Designing a nanobody against a DUSAM domain-containing protein

The starting design was a nanobody (VHH) modelled against a largely helical surface of a DUSAM domain-containing protein from Rhodospirillales, which it held mainly through CDR1 and CDR2. All structures and binding outcomes described here are predictions, with no experimental measurements behind them.

Target sequence, possibly one domain of the protein: MPEHDATTNLDETVRRFIIRYGDDALGEAQRRMHELVDAGDTDGAETWRRVVAAIAAVHTGAGRRGKKLH

Starting nanobody: EVQLVESGGGLVQPGGSLRLSCAASGFTFDYYAMYWVRQAPGKGLEWVSEIEVDGGTAKYPDSVKGRFTISRDNAKNTLYLQMNSLRPEDTAVYYCAKGTYYGGRPRLDYRGQGTLVTVSS

A model of the two together, with the target as the first chain:
């Protein structure tokens, strides 16, 4: 791993989050992001915005169907 | 107060193109996934596209994939839909929509008044 850990740590966080929550990962990450926006925690909200974007990219690359849709 | 204002609809021939715009205000646009939905005459709402917070991930149903492109400009609080290779079955009122999550599922909390797209000879 390069000495520039920040990007690698985000990727590992995203992978662990997807493993933990499965199909619910994107919704769960968005909920956490919105809670931090509502709380005025700008740094936390931006961190979770990056997590949300990364989860969404993985789900699209995997060809996943929509959430709970018939 | 959340406001979504769609524009860019009109009459176009089959095979033509249109670009829709949606001006958003009253919420932190950058932190919400955004949607285009449409309603053909006498029909229910159909999801047309979804774009995530950073504009990097978009989703489309098979009916429009390859023809429509959703995009967003977070600096301008604006959502776009580029529609190419339009067909008569694309005729509908198009709505920009904002979602939120309750219980782990998306809901379309707000939508605009819509912009009419008519695809006809």
């Amino acid at each position: 791993m390069p000495e520039h850990d920040a990007t690698t740590n985000l990727d590992e966080t995203v992978r662990r989050f997807i493993i933990r929550y499965g199909d619910d990962a994107l919704g769960e990450a968005q909920r956490r992001m919105h809670e931090l926006v509502d709380a005025g925690d700008t740094d936390g909200a931006e961190t979770w915005r990056r997590v949300v974007a990364a989860i969404a990219a993985v789900h699209t690359g995997a060809g996943r169907r929509g959430k709970k849709l018939h | 107060e959340v406001q979504l204002v769609e524009s860019g609809g009109g009459l176009v021939q089959p095979g033509g193109s249109l670009r829709l715009s949606c001006a958003a205000s009253g919420f932190t646009f950058d932190y919400y996934a955004m949607y285009w939905v449409r309603q053909a005459p006498g029909k229910g709402l159909e999801w047309v596209s979804e774009i995530e917070v950073d504009g990097g991930t978009a989703k489309y149903p098979d009916s429009v994939k390859g023809r429509f492109t959703i995009s967003r400009d977070n600096a301008k609080n604006t959502l776009y839909l580029q529609m190419n290779s339009l067909r008569p079955e694309d005729t509908a009122v198009y709505y920009c929509a904002k979602g939120t999550y309750y219980g782990g599922r998306p809901r379309l909390d707000y939508r605009g008044q819509g912009t009419l797209v008519t695809v006809s000879s």

Residues are numbered sequentially along each chain, not by an antibody scheme. In CDR1, binder Y31 lay against target M33, V37, A45 and R49, with a hydrogen bond to E46 and a backbone hydrogen bond to H34. Beside it, binder Y32 rested on target H34, and binder D30 made a backbone hydrogen bond to target R49.

In CDR2, binder V53 met target R49 through packing and a backbone hydrogen bond. Binder E52 hydrogen-bonded to target Q30 and, like binder T57, leaned on target A56. Binder D54 touched target A53, and binder K59 sat near the like charge of target K67. From CDR3, binder Y101 lay against target Q30. Each candidate was made from the best design so far, called the parent sequence, and compared with it.

The candidate Y31A/Y101T scored below the parent sequence. It removed both the ring that filled the target patch around M33, V37, A45 and R49 and the ring that covered target Q30. No reliable pose emerged, so the new contacts were unknown. Lost aromatic packing was a plausible cause, although the effects of the two changes could not be separated.

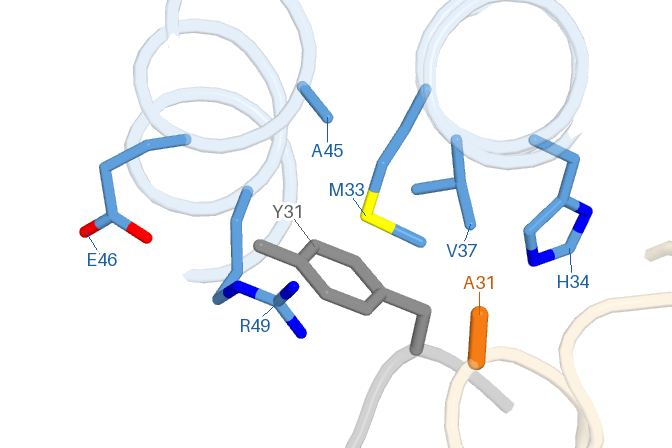
Y31A beside target M33, H34, V37, A45, E46 and R49, with the old side chain gray, the new one orange and target residues blue. Here and below, any dashes link polar atoms that lie close in one sampled model; a bond that most other predictions lack is treated as absent in the text.

With Y31R alone, predicted affinity fell. Arginine could in principle pair with target E46, but the complex could not be modelled with confidence. A flexible, charged side chain was probably a poor substitute for a flat ring on the nonpolar target residues M33, V37 and A45, especially beside positively charged R49.

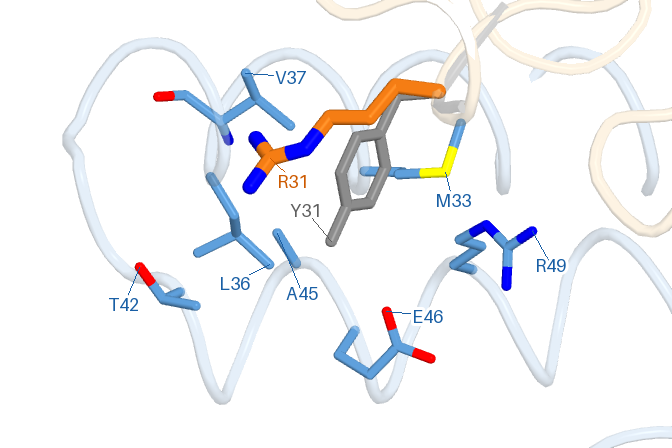
Y31R laid onto the parent's pose, among target M33, V37, A45, E46 and R49.

The neighbouring change Y32T underperformed in silico. Tyrosine had rested against target H34, and the threonine variant had no dependable placement. Threonine keeps a hydroxyl but is much shorter, which suggested that the reach and flat face of the ring were what mattered.

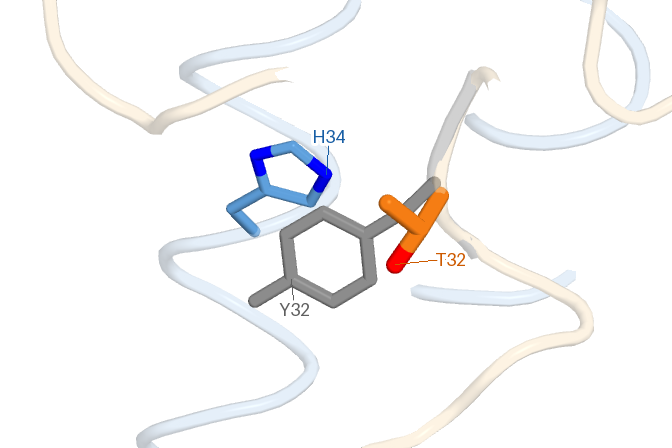
Y32T laid onto the parent's pose, next to target H34.

In CDR2, T57I/A58H was predicted to destabilize the complex. Binder T57 had leaned on target A56, whereas binder A58 had no lasting contact. Both replacements added bulk and might have crowded this edge of the interface, but the pose was too uncertain to show it.

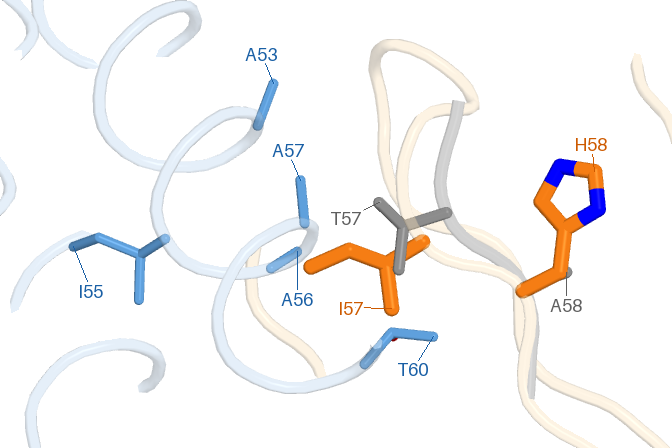
T57I/A58H laid onto the parent's pose, near target A53, I55, A56, A57 and T60.

Y32N/K59H scored below the parent sequence. Histidine should have eased any repulsion between binder K59 and target K67, while asparagine gave up the ring on target H34. The binding mode was unresolved. Given the Y32T result, losing the ring may have outweighed any relief, but K59H was never tested alone.

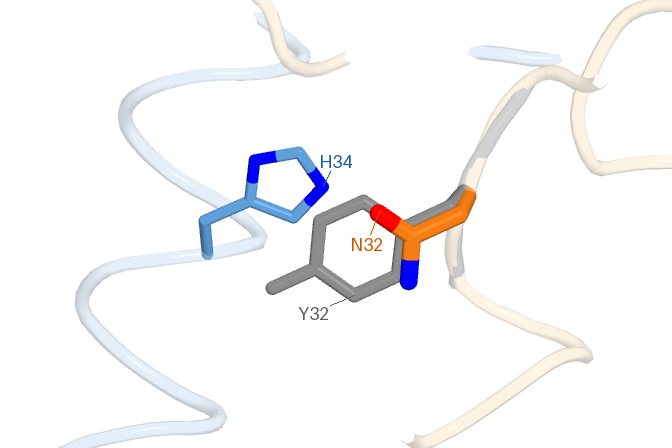
Y32N laid onto the parent's pose, next to target H34.

With E52S, predicted affinity rose, and this candidate became the parent sequence. Glutamate had hydrogen-bonded to target Q30 and packed against target A56, whereas serine only grazed A56. The nanobody shifted, and binder V53 gained packing against target V52 and A53. One reading is that holding a carboxylate against this rather nonpolar surface cost more than its hydrogen bond returned.

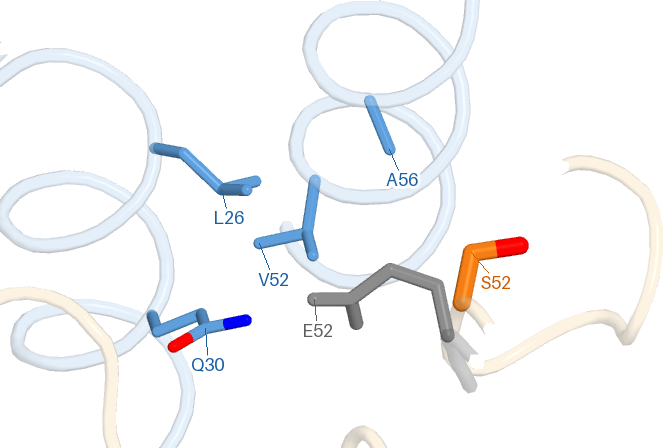
E52S with target L26, Q30, V52 and A56.

Y32K/L108F scored far below the new parent sequence. Lysine replaced the ring on target H34 with a flexible cation, and phenylalanine enlarged a CDR3 residue that had no consistent target contact at that stage. No trustworthy pose was found. The result fitted a preference for tyrosine at binder position 32, though L108F could have contributed to the drop.

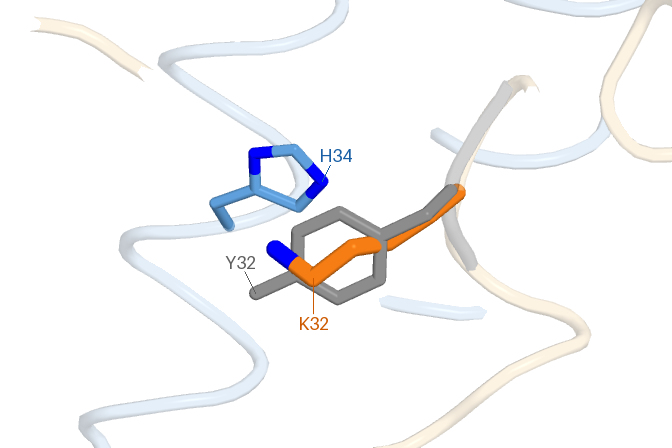
Y32K laid onto the parent's pose, next to target H34.

A33F/R107V was predicted to stabilize the complex, and both changes were carried forward. In CDR1, binder A33 had only brushed target Q30, but phenylalanine reached target L26, V52 and A56, a nonpolar cluster well suited to an aromatic ring. Binder position 107, in CDR3, made no persistent contact as either arginine or valine. The new packing offered the most visible explanation, although no candidate isolated it from R107V.

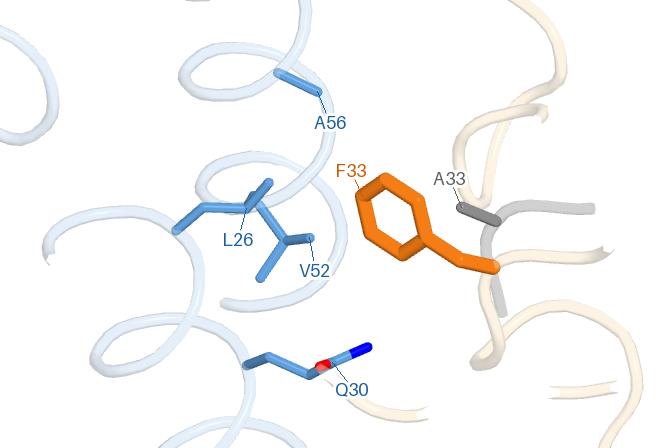
A33F with target L26, Q30, V52 and A56.

When Y31R was tried on this parent sequence, predicted affinity fell sharply. Binder Y31 had still held its packing on target M33, V37, A45 and R49 and its hydrogen bonds to H34 and E46, and the arginine variant again could not be placed reliably. The added packing from binder F33 apparently could not make up for losing this tyrosine.

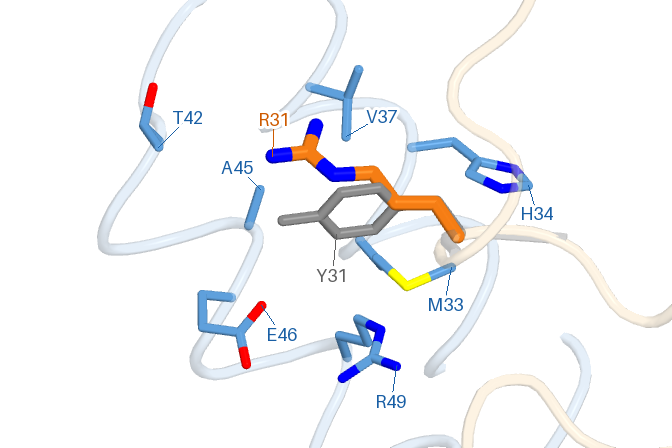
Y31R laid onto the parent's pose, among target M33, H34, V37, T42, A45, E46 and R49.

A58T scored about level with the parent sequence and was not kept. Where alanine had made no regular contact, threonine lightly touched target T60, and binder F33 picked up packing on target Q30. This CDR2 position seemed peripheral enough to accept a small polar side chain without much effect.

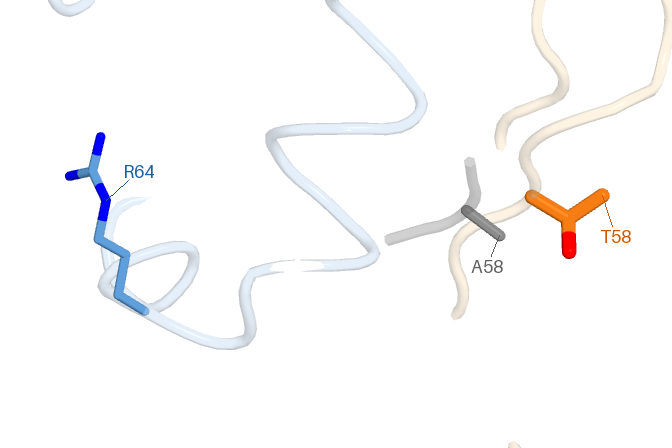
A58T with target R64.

In CDR3, G103N left predicted affinity essentially unchanged, so glycine stayed. A hydrogen bond between the backbones of binder G103 and target G27 gave way to a glancing contact between asparagine and target D24. Meanwhile, binder F33 and T100 gained packing on target Q30, which may have offset the loss.

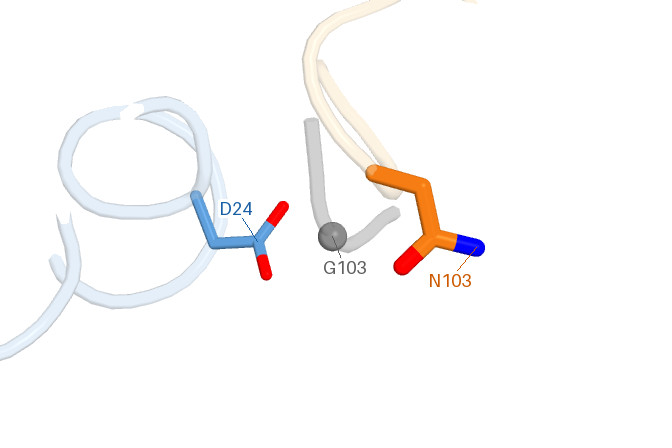
G103N with target D24.

V53R/T100H was predicted to destabilize the complex severely. Binder V53 had nestled against target R49, V52 and A53 and made a backbone hydrogen bond to R49, while binder T100, in CDR3, had skimmed target Q30 and H34. The variant gave no convincing pose. A long cation in place of compact valine could both crowd the helix and repel target R49, but the histidine might also have been responsible.

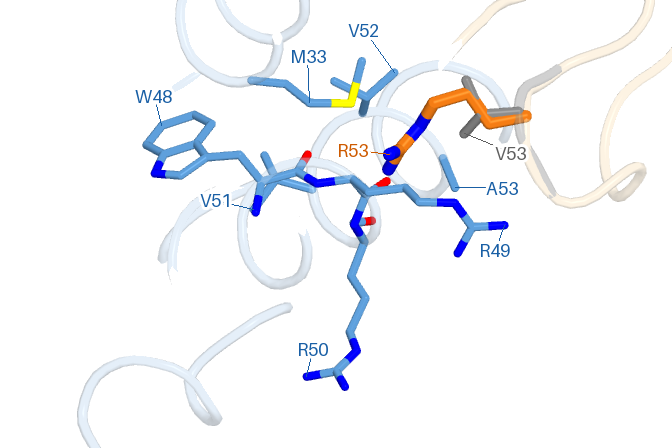
V53R laid onto the parent's pose, near target M33, W48, R49, R50, V52 and A53.

Y32L/T100Q underperformed the parent sequence in silico. Leucine kept only slight contact with target H34, and glutamine, like threonine, merely skimmed target Q30 and H34. Binder Y31 also lost its hydrogen bonds to target H34 and E46. This suggested that the ring of binder Y32 helped position its neighbour in a way leucine could not, though T100Q may have played a part.

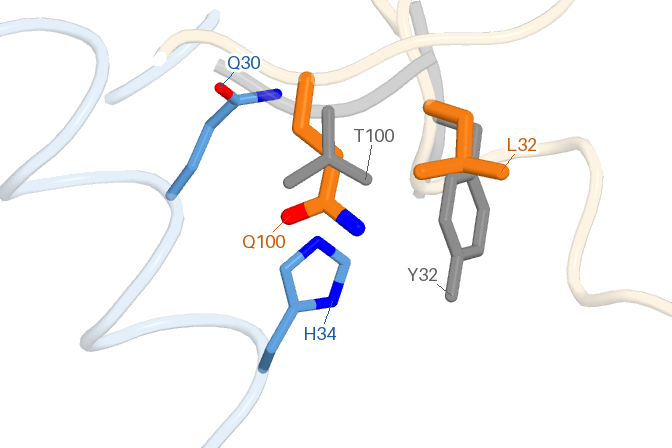
Y32L/T100Q with target Q30 and H34.

With G56Q/T100S, predicted affinity fell. Binder position 56, in CDR2, had no stable contact before or after, and serine at position 100 kept only the faint touch on target H34. The pose shifted, with binder F33 trading target A56 for Q30. Binder T57 lost its packing on target A57, and binder Y101 lost a backbone hydrogen bond to target Q30. Either change might have altered a loop's shape, since glycine allows unusual backbone angles and threonine restricts the backbone more than serine does.

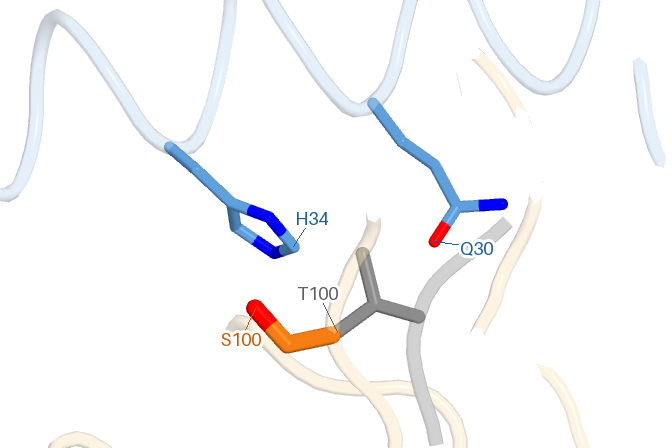
T100S with target Q30 and H34.

S52Q/Y102R outperformed the parent sequence in silico and replaced it. Serine had hardly reached target A56, whereas glutamine packed against both A53 and A56 of the target. Binder position 102, in CDR3, had no sustained contact in either form. Binder T28 gained packing on target V37, while binder V53 lost its packing on target V52 and A53, and binder D54 came away from target A53. Glutamine offers the reach of glutamate without its charge, which would fit all three residues tried at position 52, but a contribution from Y102R could not be excluded.

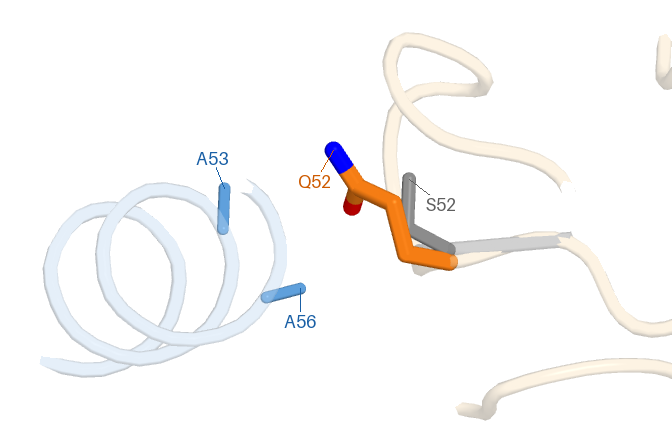
S52Q with target A53 and A56, the earlier binder laid onto the new pose.

The CDR3 candidate G104R/P106Q scored far below that parent sequence. Glycine had lightly touched target D23 and D24, and arginine formed a salt bridge with D24. Proline had grazed target G66 and K67, and glutamine instead grazed target Q30. Binder F33 gained packing on target Q30 and binder V53 on target V52, while binder T28 lost target V37. These contacts did not explain so large a fall. Replacing a glycine and a proline together may have disturbed the loop's preferred shape.

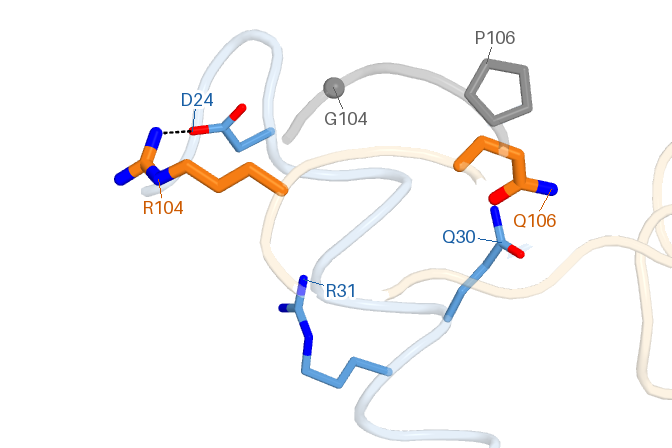
G104R/P106Q with target D24, Q30 and R31, the earlier binder laid onto the new pose.

The best design was the S52Q/Y102R candidate, which differed from the start by A33F/E52Q/Y102R/R107V. It scored far above the starting design, and its interface was predicted with confidence.

Final nanobody: EVQLVESGGGLVQPGGSLRLSCAASGFTFDYYFMYWVRQAPGKGLEWVSEIQVDGGTAKYPDSVKGRFTISRDNAKNTLYLQMNSLRPEDTAVYYCAKGTYRGGRPVLDYRGQGTLVTVSS

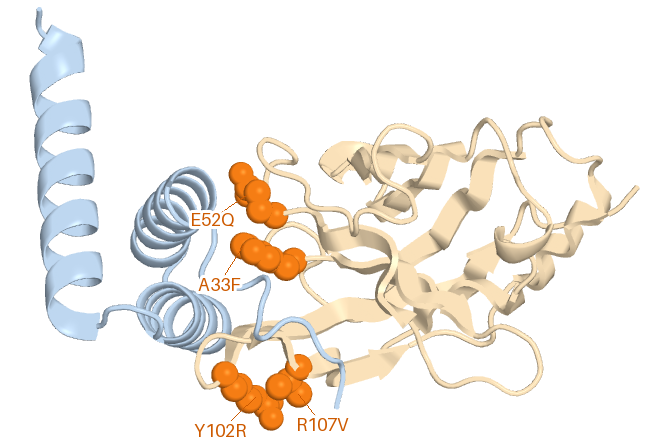
The whole final complex, with the target pale blue, the binder pale orange and side chains that differ from the start as orange spheres.

Against this target, the predictions favored a run of aromatic residues in CDR1. Binder Y31 covered target M33, V37, A45 and R49 and hydrogen-bonded to H34 and E46, binder Y32 rested on target H34, and binder F33, introduced alongside R107V, covered target L26, V52 and A56. In CDR2 they favored an uncharged residue at position 52, with glutamine against target A53 and A56 in the best design. Compact binder V53 stayed against target R49, to which both it and binder D30 made backbone hydrogen bonds. Binder Y101 packed against target L26 and Q30, with a backbone hydrogen bond to Q30. Binder T28, framework W47, R105 and L108 completed the interface against target V37, K67, G66 and L69, respectively.

The predictions disfavored every candidate that replaced binder Y31 or Y32. On the weaker evidence of paired changes, they also argued against arginine at binder position 53, against replacing T100, and against changing G104 and P106 together. Overall, they favored aromatic or uncharged side chains on the target's nonpolar helical patches, and a hydrogen bond or salt bridge was no guarantee of higher predicted affinity.